Side-chain changes in a nanobody against UPF0102 protein FJZ97_07270

The target was UPF0102 protein FJZ97_07270 from Chloroflexota, or possibly one domain of it: MSPPSLGAWGEARAREHLLAQGYTLLASNWRCREGELDLVAEIEGTLVFVEVKTRRSTAYGRPEEAISARKARHLVQAALSYLEASQVADRDWRVDVIAITAARGPRLVQLEHFVDALHGERA

The starting nanobody, numbered sequentially along its chain, was: QVQLQESGGGLVQAGGSLRLSCAASGNIFLFFAMGWYRQAPGKEREFVAGIVLGIPKYADSVKGRFTISRDNAKNTVYLQMNSLKPEDTAVYYCAAMDVSTEDPYWGQGTQVTVSS

Computed backbone of the complex, before any changes:
């Protein structure tokens, strides 16, 4: 078996983080015509759509890579499609971003969880 | 109809600070991005700072001096501008992207003038 891609490795780290924080995982790699949701989770009655971004550490260091407006639109459209398809459109929901930095091996250097990314401020 | 109203512009000495606000009103569905652009006389409008899914992004020319923040409960975005330079002189425009529309909404602009 080939080793997992960096993206798949990063999603595994994000799943571990969410479970350790008390989330329930409902779906992964959920797709619709408008886009894809990396992880769908739930905590205390709130649905949480999680975008996972994984990058390698560099010698110069890098700021967190921004999500393009186009990607963000597709992600939000996919979240809305999930809510409709799952007949839970009236539930509380939010979008989170988990940013993961990996060293060789790969090894986890940093995990940052941006809670409620549509509201513009970290909790 | 969505309207964006900028405020907080004005005249300030180099090295000074200003805080811009942009409040959105009207028939808003869901903004996934809000931000600021600027246009100096005779130049093209350029990106300054934005928040996309809560993640801030800055043009290289303003990193470390400007800070963008957002209050989703009020559909308001702020731009704290510190260490202002004469080259920051421009009309600053607020922009917002709603998932229900293809084109962004734009404000009317607010003048920022930095004197030496």
């Amino acid at each position: 078996m080939s080793p997992p891609s960096l993206g798949a490795w990063g999603e595994a780290r994000a799943r571990e983080h969410l479970l350790a924080q008390g989330y329930t995982l409902l779906a992964s790699n959920w797709r619709c015509r408008e886009g894809e949701l990396d992880l769908v989770a739930e905590i205390e009655g709130t649905l949480v759509f999680v975008e996972v971004k994984t990058r390698r550490s560099t010698a110069y260091g890098r700021p967190e890579e921004a999500i393009s407006a186009r990607k963000a639109r597709h992600l939000v459209q996919a979240a809305l499609s999930y809510l409709e398809a799952s007949q839970v459109a009236d539930r509380d929901w939010r979008v989170d971003v988990i940013a993961i930095t990996a060293a060789r091996g790969p090894r986890l250097v940093q995990l940052e969880h941006f809670v409620d990314a549509l509201h513009g401020e970290r909790a | 109809q969505v309207q964006l109203q900028e405020s907080g512009g004005g005249l300030v000495q180099a090295g000074g600070s200003l805080r811009l606000s942009c409040a959105a009103s009207g028939n808003i569905f869901l903004f996934f991005a809000m931000g600021w652009y600027r246009q100096a006389p005779g130049k093209e409008r350029e990106f300054v700072a934005g928040i996309v899914l809560g993640i801030p992004k800055y043009a290289d020319s303003v990193k470390g001096r400007f800070t963008i923040s957002r209050d989703n409960a009020k559909n308001t975005v702020y731009l704290q501008m510190n260490s202002l330079k004469p080259e920051d002189t421009a009309v600053y425009y607020c922009a917002a992207m709603d998932v229900s529309t293809e084109d962004p909404y734009w404000g009317q602009g607010t003048q920022v003038t930095v004197s030496s």

All structures and effects on binding described here were computed, and none has been tested by experiment.

1. According to the prediction, the K57→Q candidate bound better than the starting design. This CDR2 residue lay against target A66 as either lysine or glutamine, so the loss of positive charge left its contact unchanged. The new contacts were in CDR1, where binder I28 and L30 formed backbone hydrogen bonds with target E121 and binder F29 reached target A123. How the change would cause these distant gains was unclear. The candidate became the working design.

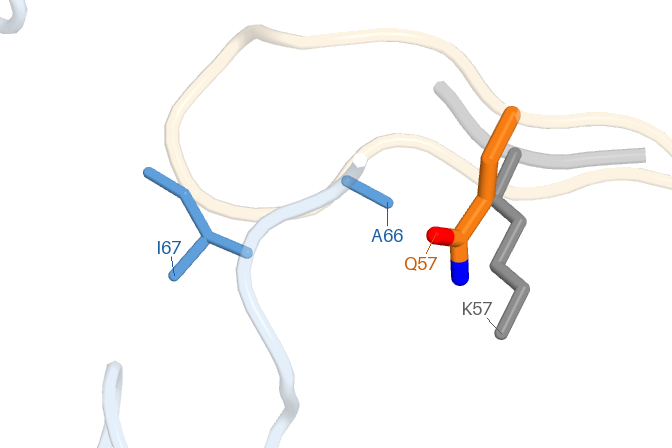
K57→Q beside target A66 and I67, with the old side chain in gray, the new one in orange and target residues in blue. Dashes in these pictures mark polar contacts in a single prediction; the text goes by what most predictions agree on, which may be fewer bonds.

2. F29→Y in CDR1 left the predicted affinity about as it was. Tyrosine kept the phenylalanine's contact with target A123 and also touched target R122. The added hydroxyl apparently offered little at this end of the target chain, and the change was not kept.

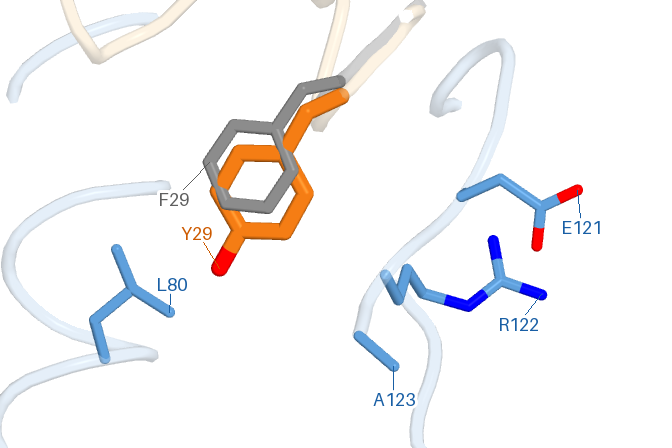
F29→Y with target L80, E121, R122 and A123.

3. The modeled effect of F31→D/G54→D was a large loss of target engagement, and the pair was discarded. Binder F31 had rested on target H119 and shared a backbone hydrogen bond with it, while G54 in CDR2 grazed target F114 and A117. The candidate could not be placed reliably. Burying a carboxylate beside nonpolar residues may have been costly, but neither aspartate could be blamed individually.

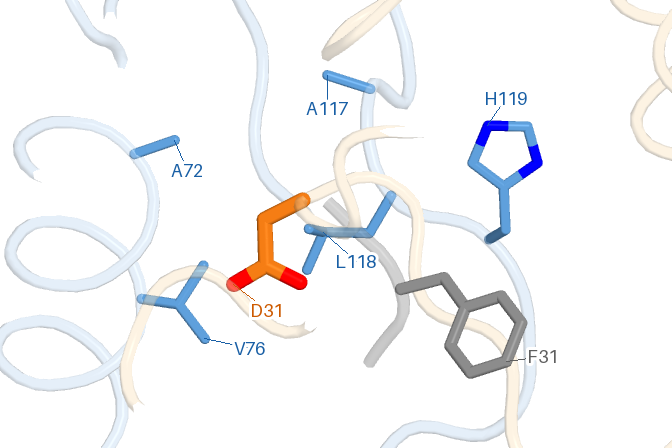
F31→D, laid onto the earlier design's pose, with target V76, L118 and H119.

4. Relative to the working design, S100→P did not appreciably alter the predicted association. This CDR3 serine had only brushed target R73, and proline made no consistent contact, which suggested that the side chain contributed little. Some CDR1 contacts with the target's tail were exchanged for others. Serine was retained.

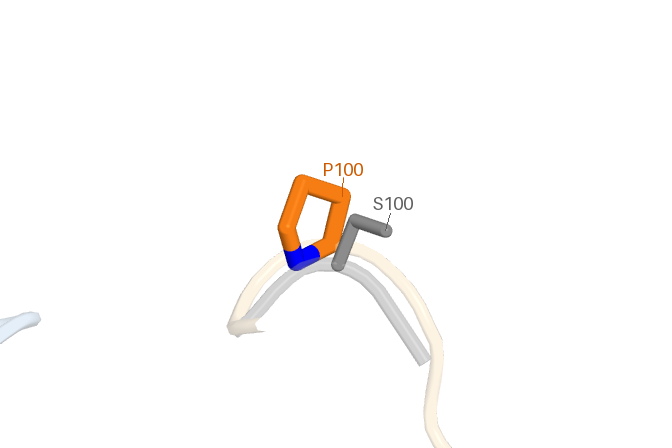
S100→P, with no target residue close enough to be drawn.

5. For the binder carrying L30→E/Q57→F, association was predicted to be strongly disfavored against the working design. In CDR1, L30 had lain among target V76, L80, W93 and R122, with a backbone hydrogen bond to target E121; glutamate touched only target L118. Binder position 57 moved from target A66 to I67, and the whole pose shifted. A charge on that largely hydrophobic patch was a plausible cause, although the phenylalanine may have contributed. Both were dropped.

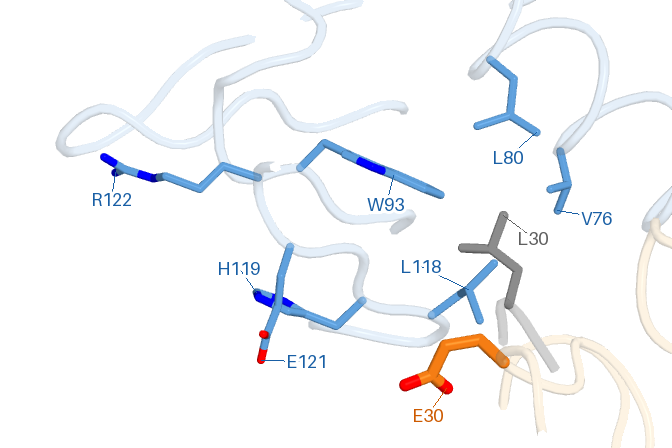
L30→E with target V76, L80, W93 and L118.

6. By the prediction, the V99→R candidate bound far worse than the working design and was set aside. In CDR3, valine had covered target V76 and made a hydrogen bond from its backbone to target R73. Arginine lost both and lay farther along the helix, on target Q77 and L80, while CDR1 lost contacts with the tail. A long cationic side chain probably fitted poorly beside a nonpolar patch and another arginine.

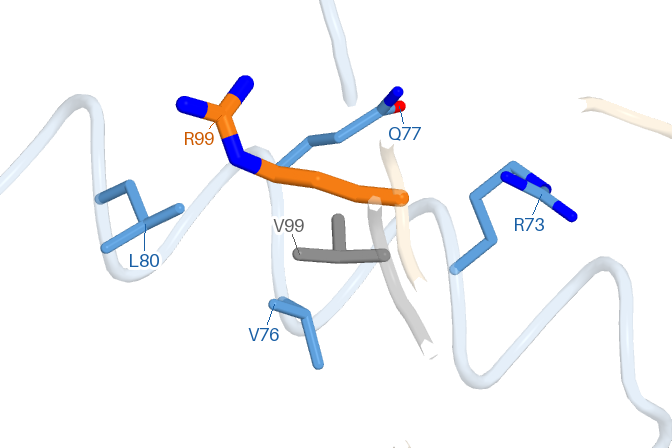
V99→R with target R73, V76, Q77 and L80.

7. F29→Y/G54→A improved the computed affinity, and this candidate became the working design. Binder Y29 again touched target R122 and A123, while alanine turned the glycine's glancing approach to target F114 and A117 into close packing. Since F29→Y alone had been neutral on the same background, the gain most likely came from A54, whose methyl group appeared to fill a small nonpolar gap.

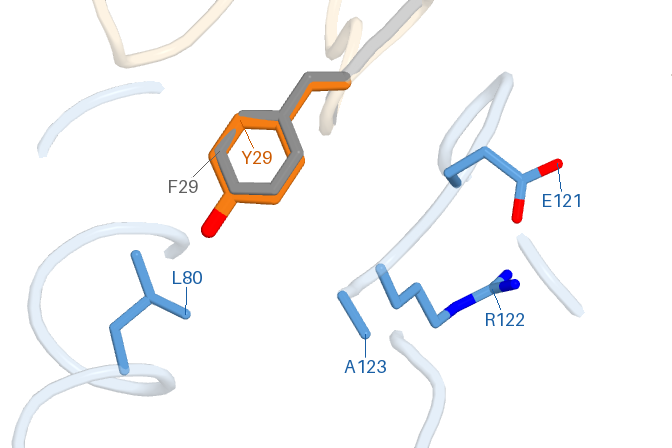
F29→Y with target L80, E121, R122 and A123.

8. With L53→V/A54→N, predicted target engagement fell far below that of the working design, and no dependable pose emerged. These adjacent CDR2 residues had formed a hydrophobic unit, L53 against target I67, A72 and A117, and A54 against target F114 and A117. Valine may have been too short for the first site, or asparagine too large and polar for the second. Neither was kept.

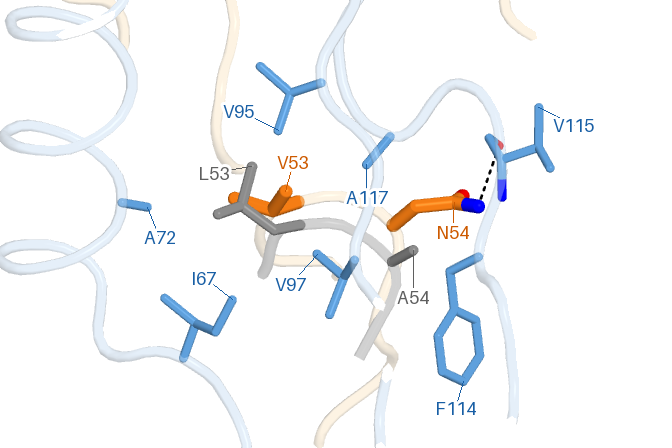
L53→V/A54→N with target I67, A72, F114 and A117.

9. Compared with the working design, I55→Y/V99→I greatly weakened the modeled association and was rejected. Binder I55 had reached target E64, I67, V97 and F114, whereas tyrosine held only I67 and V97. Binder I99 reproduced the valine's contacts with target R73, V76 and Q77, and CDR1 lost its backbone bonds to target E121. The local losses pointed to a poor fit of the aromatic ring in CDR2, though the changes were not tested separately.

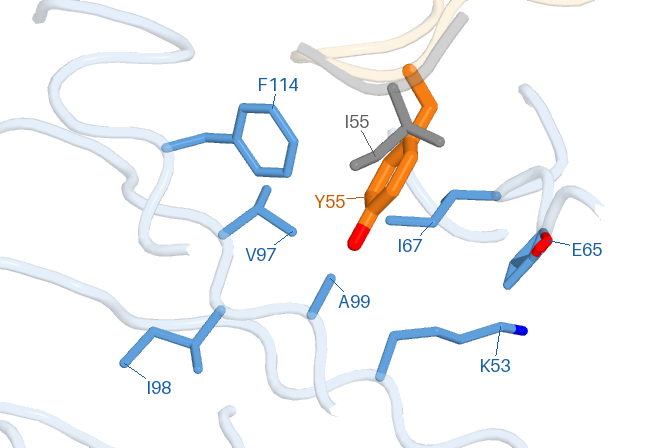
I55→Y with target I67, V97 and F114.

10. For Y29→W/D98→Y, the prediction disfavored association relative to the working design. Tryptophan gave up the tyrosine's packing on target R122 and A123 and only skimmed target H119 and E121, while neighboring binder L30 left target V76. In CDR3, position 98 kept its hydrogen bond to target R73, which came from the main chain. The bulky indole may have unsettled CDR1, but its share was uncertain. The pair was not adopted.

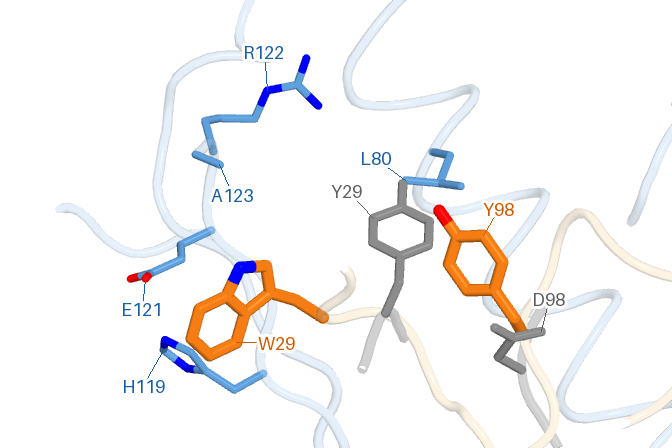
Y29→W/D98→Y with target H119, E121, R122 and A123.

11. The I28→L candidate was predicted to bind much like the working design. This CDR1 residue kept its backbone bond to target E121 but no longer lay against target G120, and binder framework residues N72 and N75 lost hydrogen bonds to the tail. These contacts seemed to matter little. Isoleucine stayed.

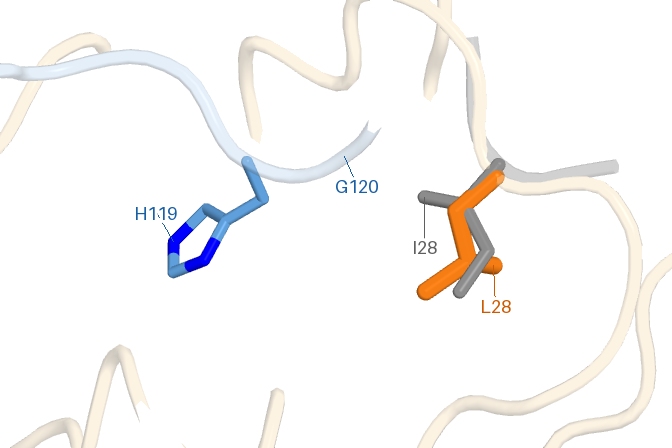
I28→L with target H119 and G120.

12. L53→N/A54→W sharply reduced the expected affinity and was discarded. The pose was too uncertain for any new contacts to be assigned. Asparagine replaced the binder leucine that had covered target I67, A72 and A117, and tryptophan occupied a position where a methyl group already met target F114. Either lost hydrophobic burial or crowding could have accounted for the result.

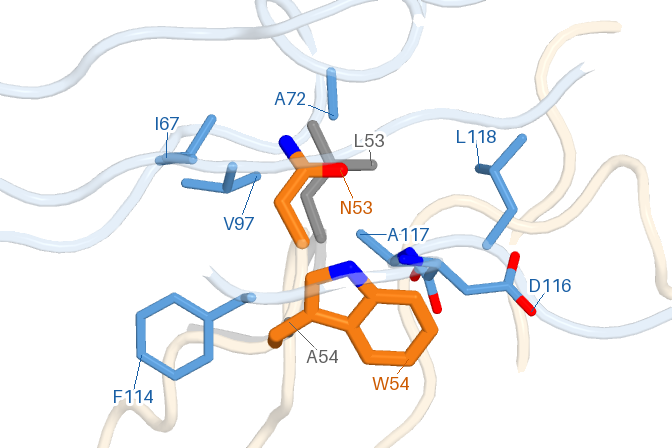
L53→N/A54→W, laid onto the earlier design's pose, with target I67, A72, F114 and A117.

13. The computed effect of F32→R/V52→I was much poorer engagement than in the working design. In CDR1, F32 had spread over target A69, A72, R73 and V76. Arginine bonded to the backbone of target A69, but lost V76 and brought its charge close to target R73. In CDR2, I52 added target S68 and A69 to the valine's contact with I67. Repulsion and lost aromatic packing may have outweighed the gains, which included a salt bridge from binder E102 to target R73. Neither change was retained.

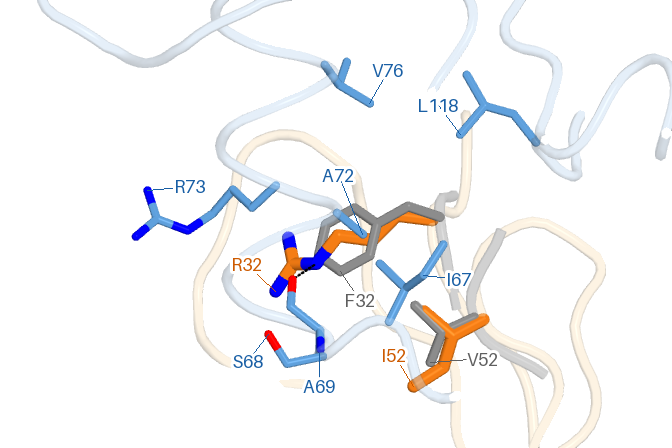
F32→R/V52→I with target I67, A69, A72 and R73.

14. Relative to the working design, D98→E/T101→S made no clear difference to the modeled association and was not carried forward. Both CDR3 positions hydrogen-bonded to target R73 before and after. Because these bonds used the binder's backbone, conservative side-chain replacements could presumably leave them intact.

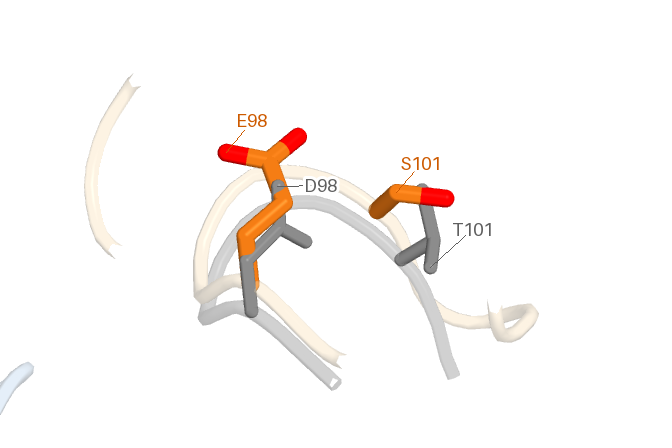
D98→E/T101→S, with no target residue near enough to be drawn.

15. For the binder carrying L30→V/V52→I, predicted association was less favorable than for the working design, which stood. Binder V30 kept target V76 and W93 and gained L118, but lost L80, R122 and the backbone bond to E121. Binder F31 also lost its bond to target H119, while I52 added target A69. The shorter residue at position 30 may have seated CDR1 less well, although V52→I had now appeared in two weaker candidates and could not be excluded.

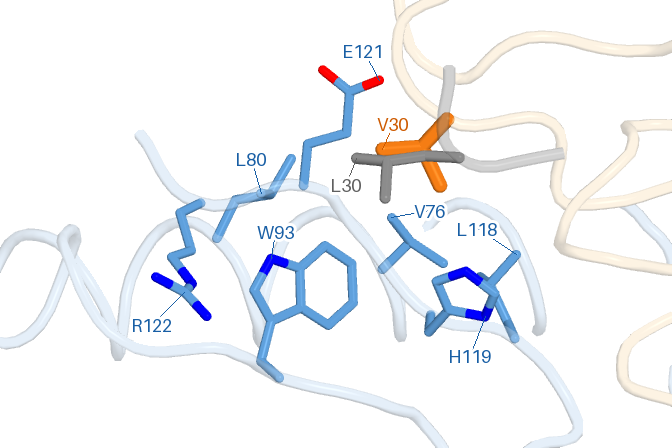
L30→V with target V76, L80, W93 and L118.

16. According to the prediction, the Y29→R/F31→I candidate bound better than the working design, and it took over that role. Binder R29 left target A123 and formed a salt bridge with target D116, while still lying against the like-charged target R122. Binder I31 preserved the phenylalanine's packing and backbone bond with target H119. Framework K74 of the binder gained contacts with target V115, D116 and H119, whereas CDR1 lost its bonds to target E121. The salt bridge was a plausible source of the gain, but neither change was examined alone.

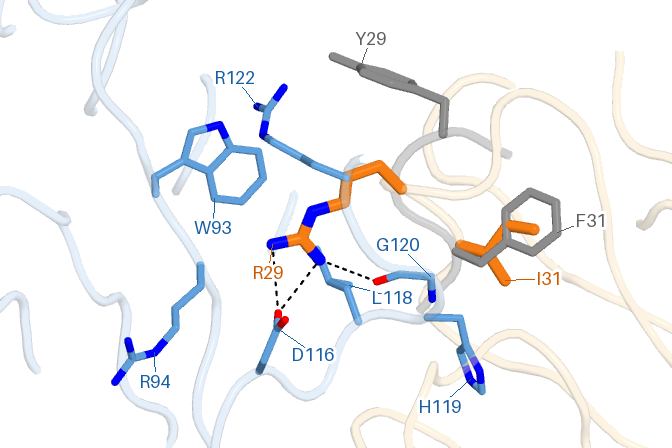
Y29→R/F31→I, with the old binder laid onto the new pose, beside target D116, H119 and R122.

17. F32→V/Q57→L lowered the predicted affinity and was not kept. Binder V32 touched target A72, R73 and V76 but lacked the ring's contact with A69, while L57 met target A66 as glutamine had. Binder D98 also lost its bond to target R73. Valine may have covered the helix less well than phenylalanine, though a cost from the leucine remained possible.

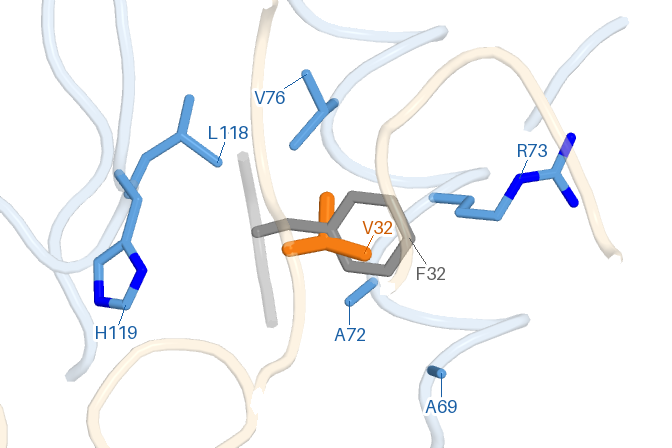
F32→V with target A69, A72, R73 and V76.

18. Under L53→D/P56→T, modeled target engagement was far below that of the working design, with no trustworthy pose, and the pair was dropped. Aspartate put a charge where binder L53 had lain among nonpolar target I67, A72 and A117, which was probably unfavorable. Binder P56 had scarcely reached target E64, but replacing it may also have loosened the shape of CDR2.

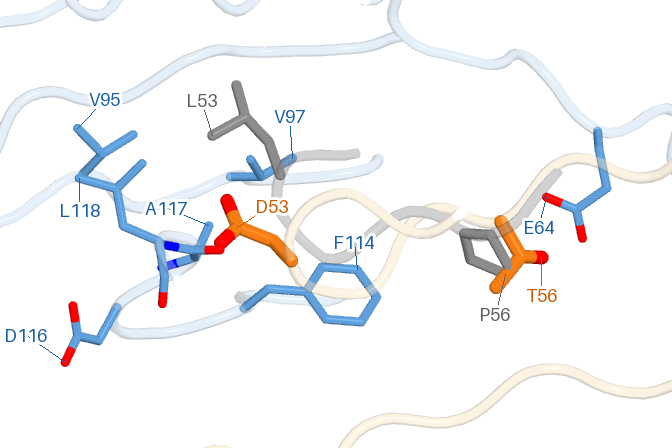
L53→D/P56→T, laid onto the earlier design's pose, with target E64, V97, F114 and A117.

19. Relative to the working design, A54→P/T101→V greatly weakened the predicted association and was rejected. Binder P54 kept target F114 and A117 and added V97, and V101 retained the backbone bond to target R73. Binder I31 and M34 lost their packing on target H119, but other contacts were gained, so the contacts did not explain a loss of this size. Backbone strain from proline was one possibility.

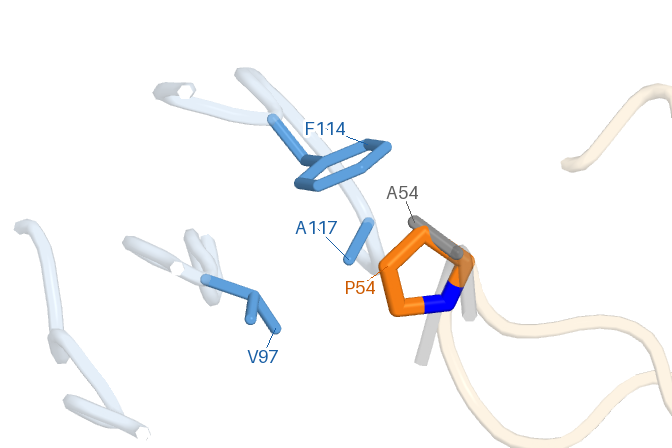
A54→P with target V97, F114 and A117.

The best design overall was candidate 16, which carried F29→R, F31→I, G54→A and K57→Q relative to the start. It was predicted to bind far better than the starting nanobody, with a confidently modeled interface, and its sequence was: QVQLQESGGGLVQAGGSLRLSCAASGNIRLIFAMGWYRQAPGKEREFVAGIVLAIPQYADSVKGRFTISRDNAKNTVYLQMNSLKPEDTAVYYCAAMDVSTEDPYWGQGTQVTVSS

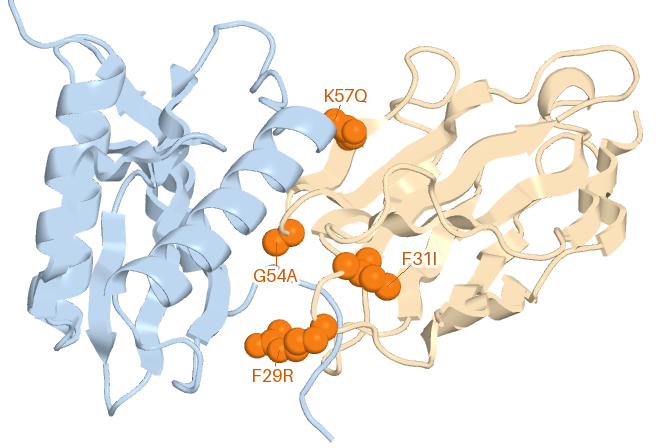
The final complex, with the target in pale blue, the binder in pale orange and the side chains that differ from the start as orange spheres.

For this target, the predictions favored a closely fitted hydrophobic CDR2, with binder V52, L53, A54 and I55 covering target I67, A72, V97, F114 and A117. Alanine was the preferred residue at binder position 54, and glutamine was favored over lysine at 57. On the target helix, they favored aromatic F32 and compact, nonpolar V99 in the binder, together with backbone hydrogen bonds from binder positions 98, 99 and 101 to target R73. In CDR1, they favored leucine at 30 against target W93, and arginine at 29 near target D116 combined with a hydrophobic residue at 31 against target H119. The binder's framework R70 and K74 added hydrogen bonds to the backbone of the same target loop. Binder positions 28, 98, 100 and 101 tolerated the modest replacements made in the neutral candidates.

The predictions argued against arginine near target R73, acidic residues at binder positions 30, 31, 53 and 54, shorter or polar replacements for L53, anything larger than alanine at 54, and a bulky ring at 55. Except for V99→R, these warnings came from paired changes and were less certain for any single residue.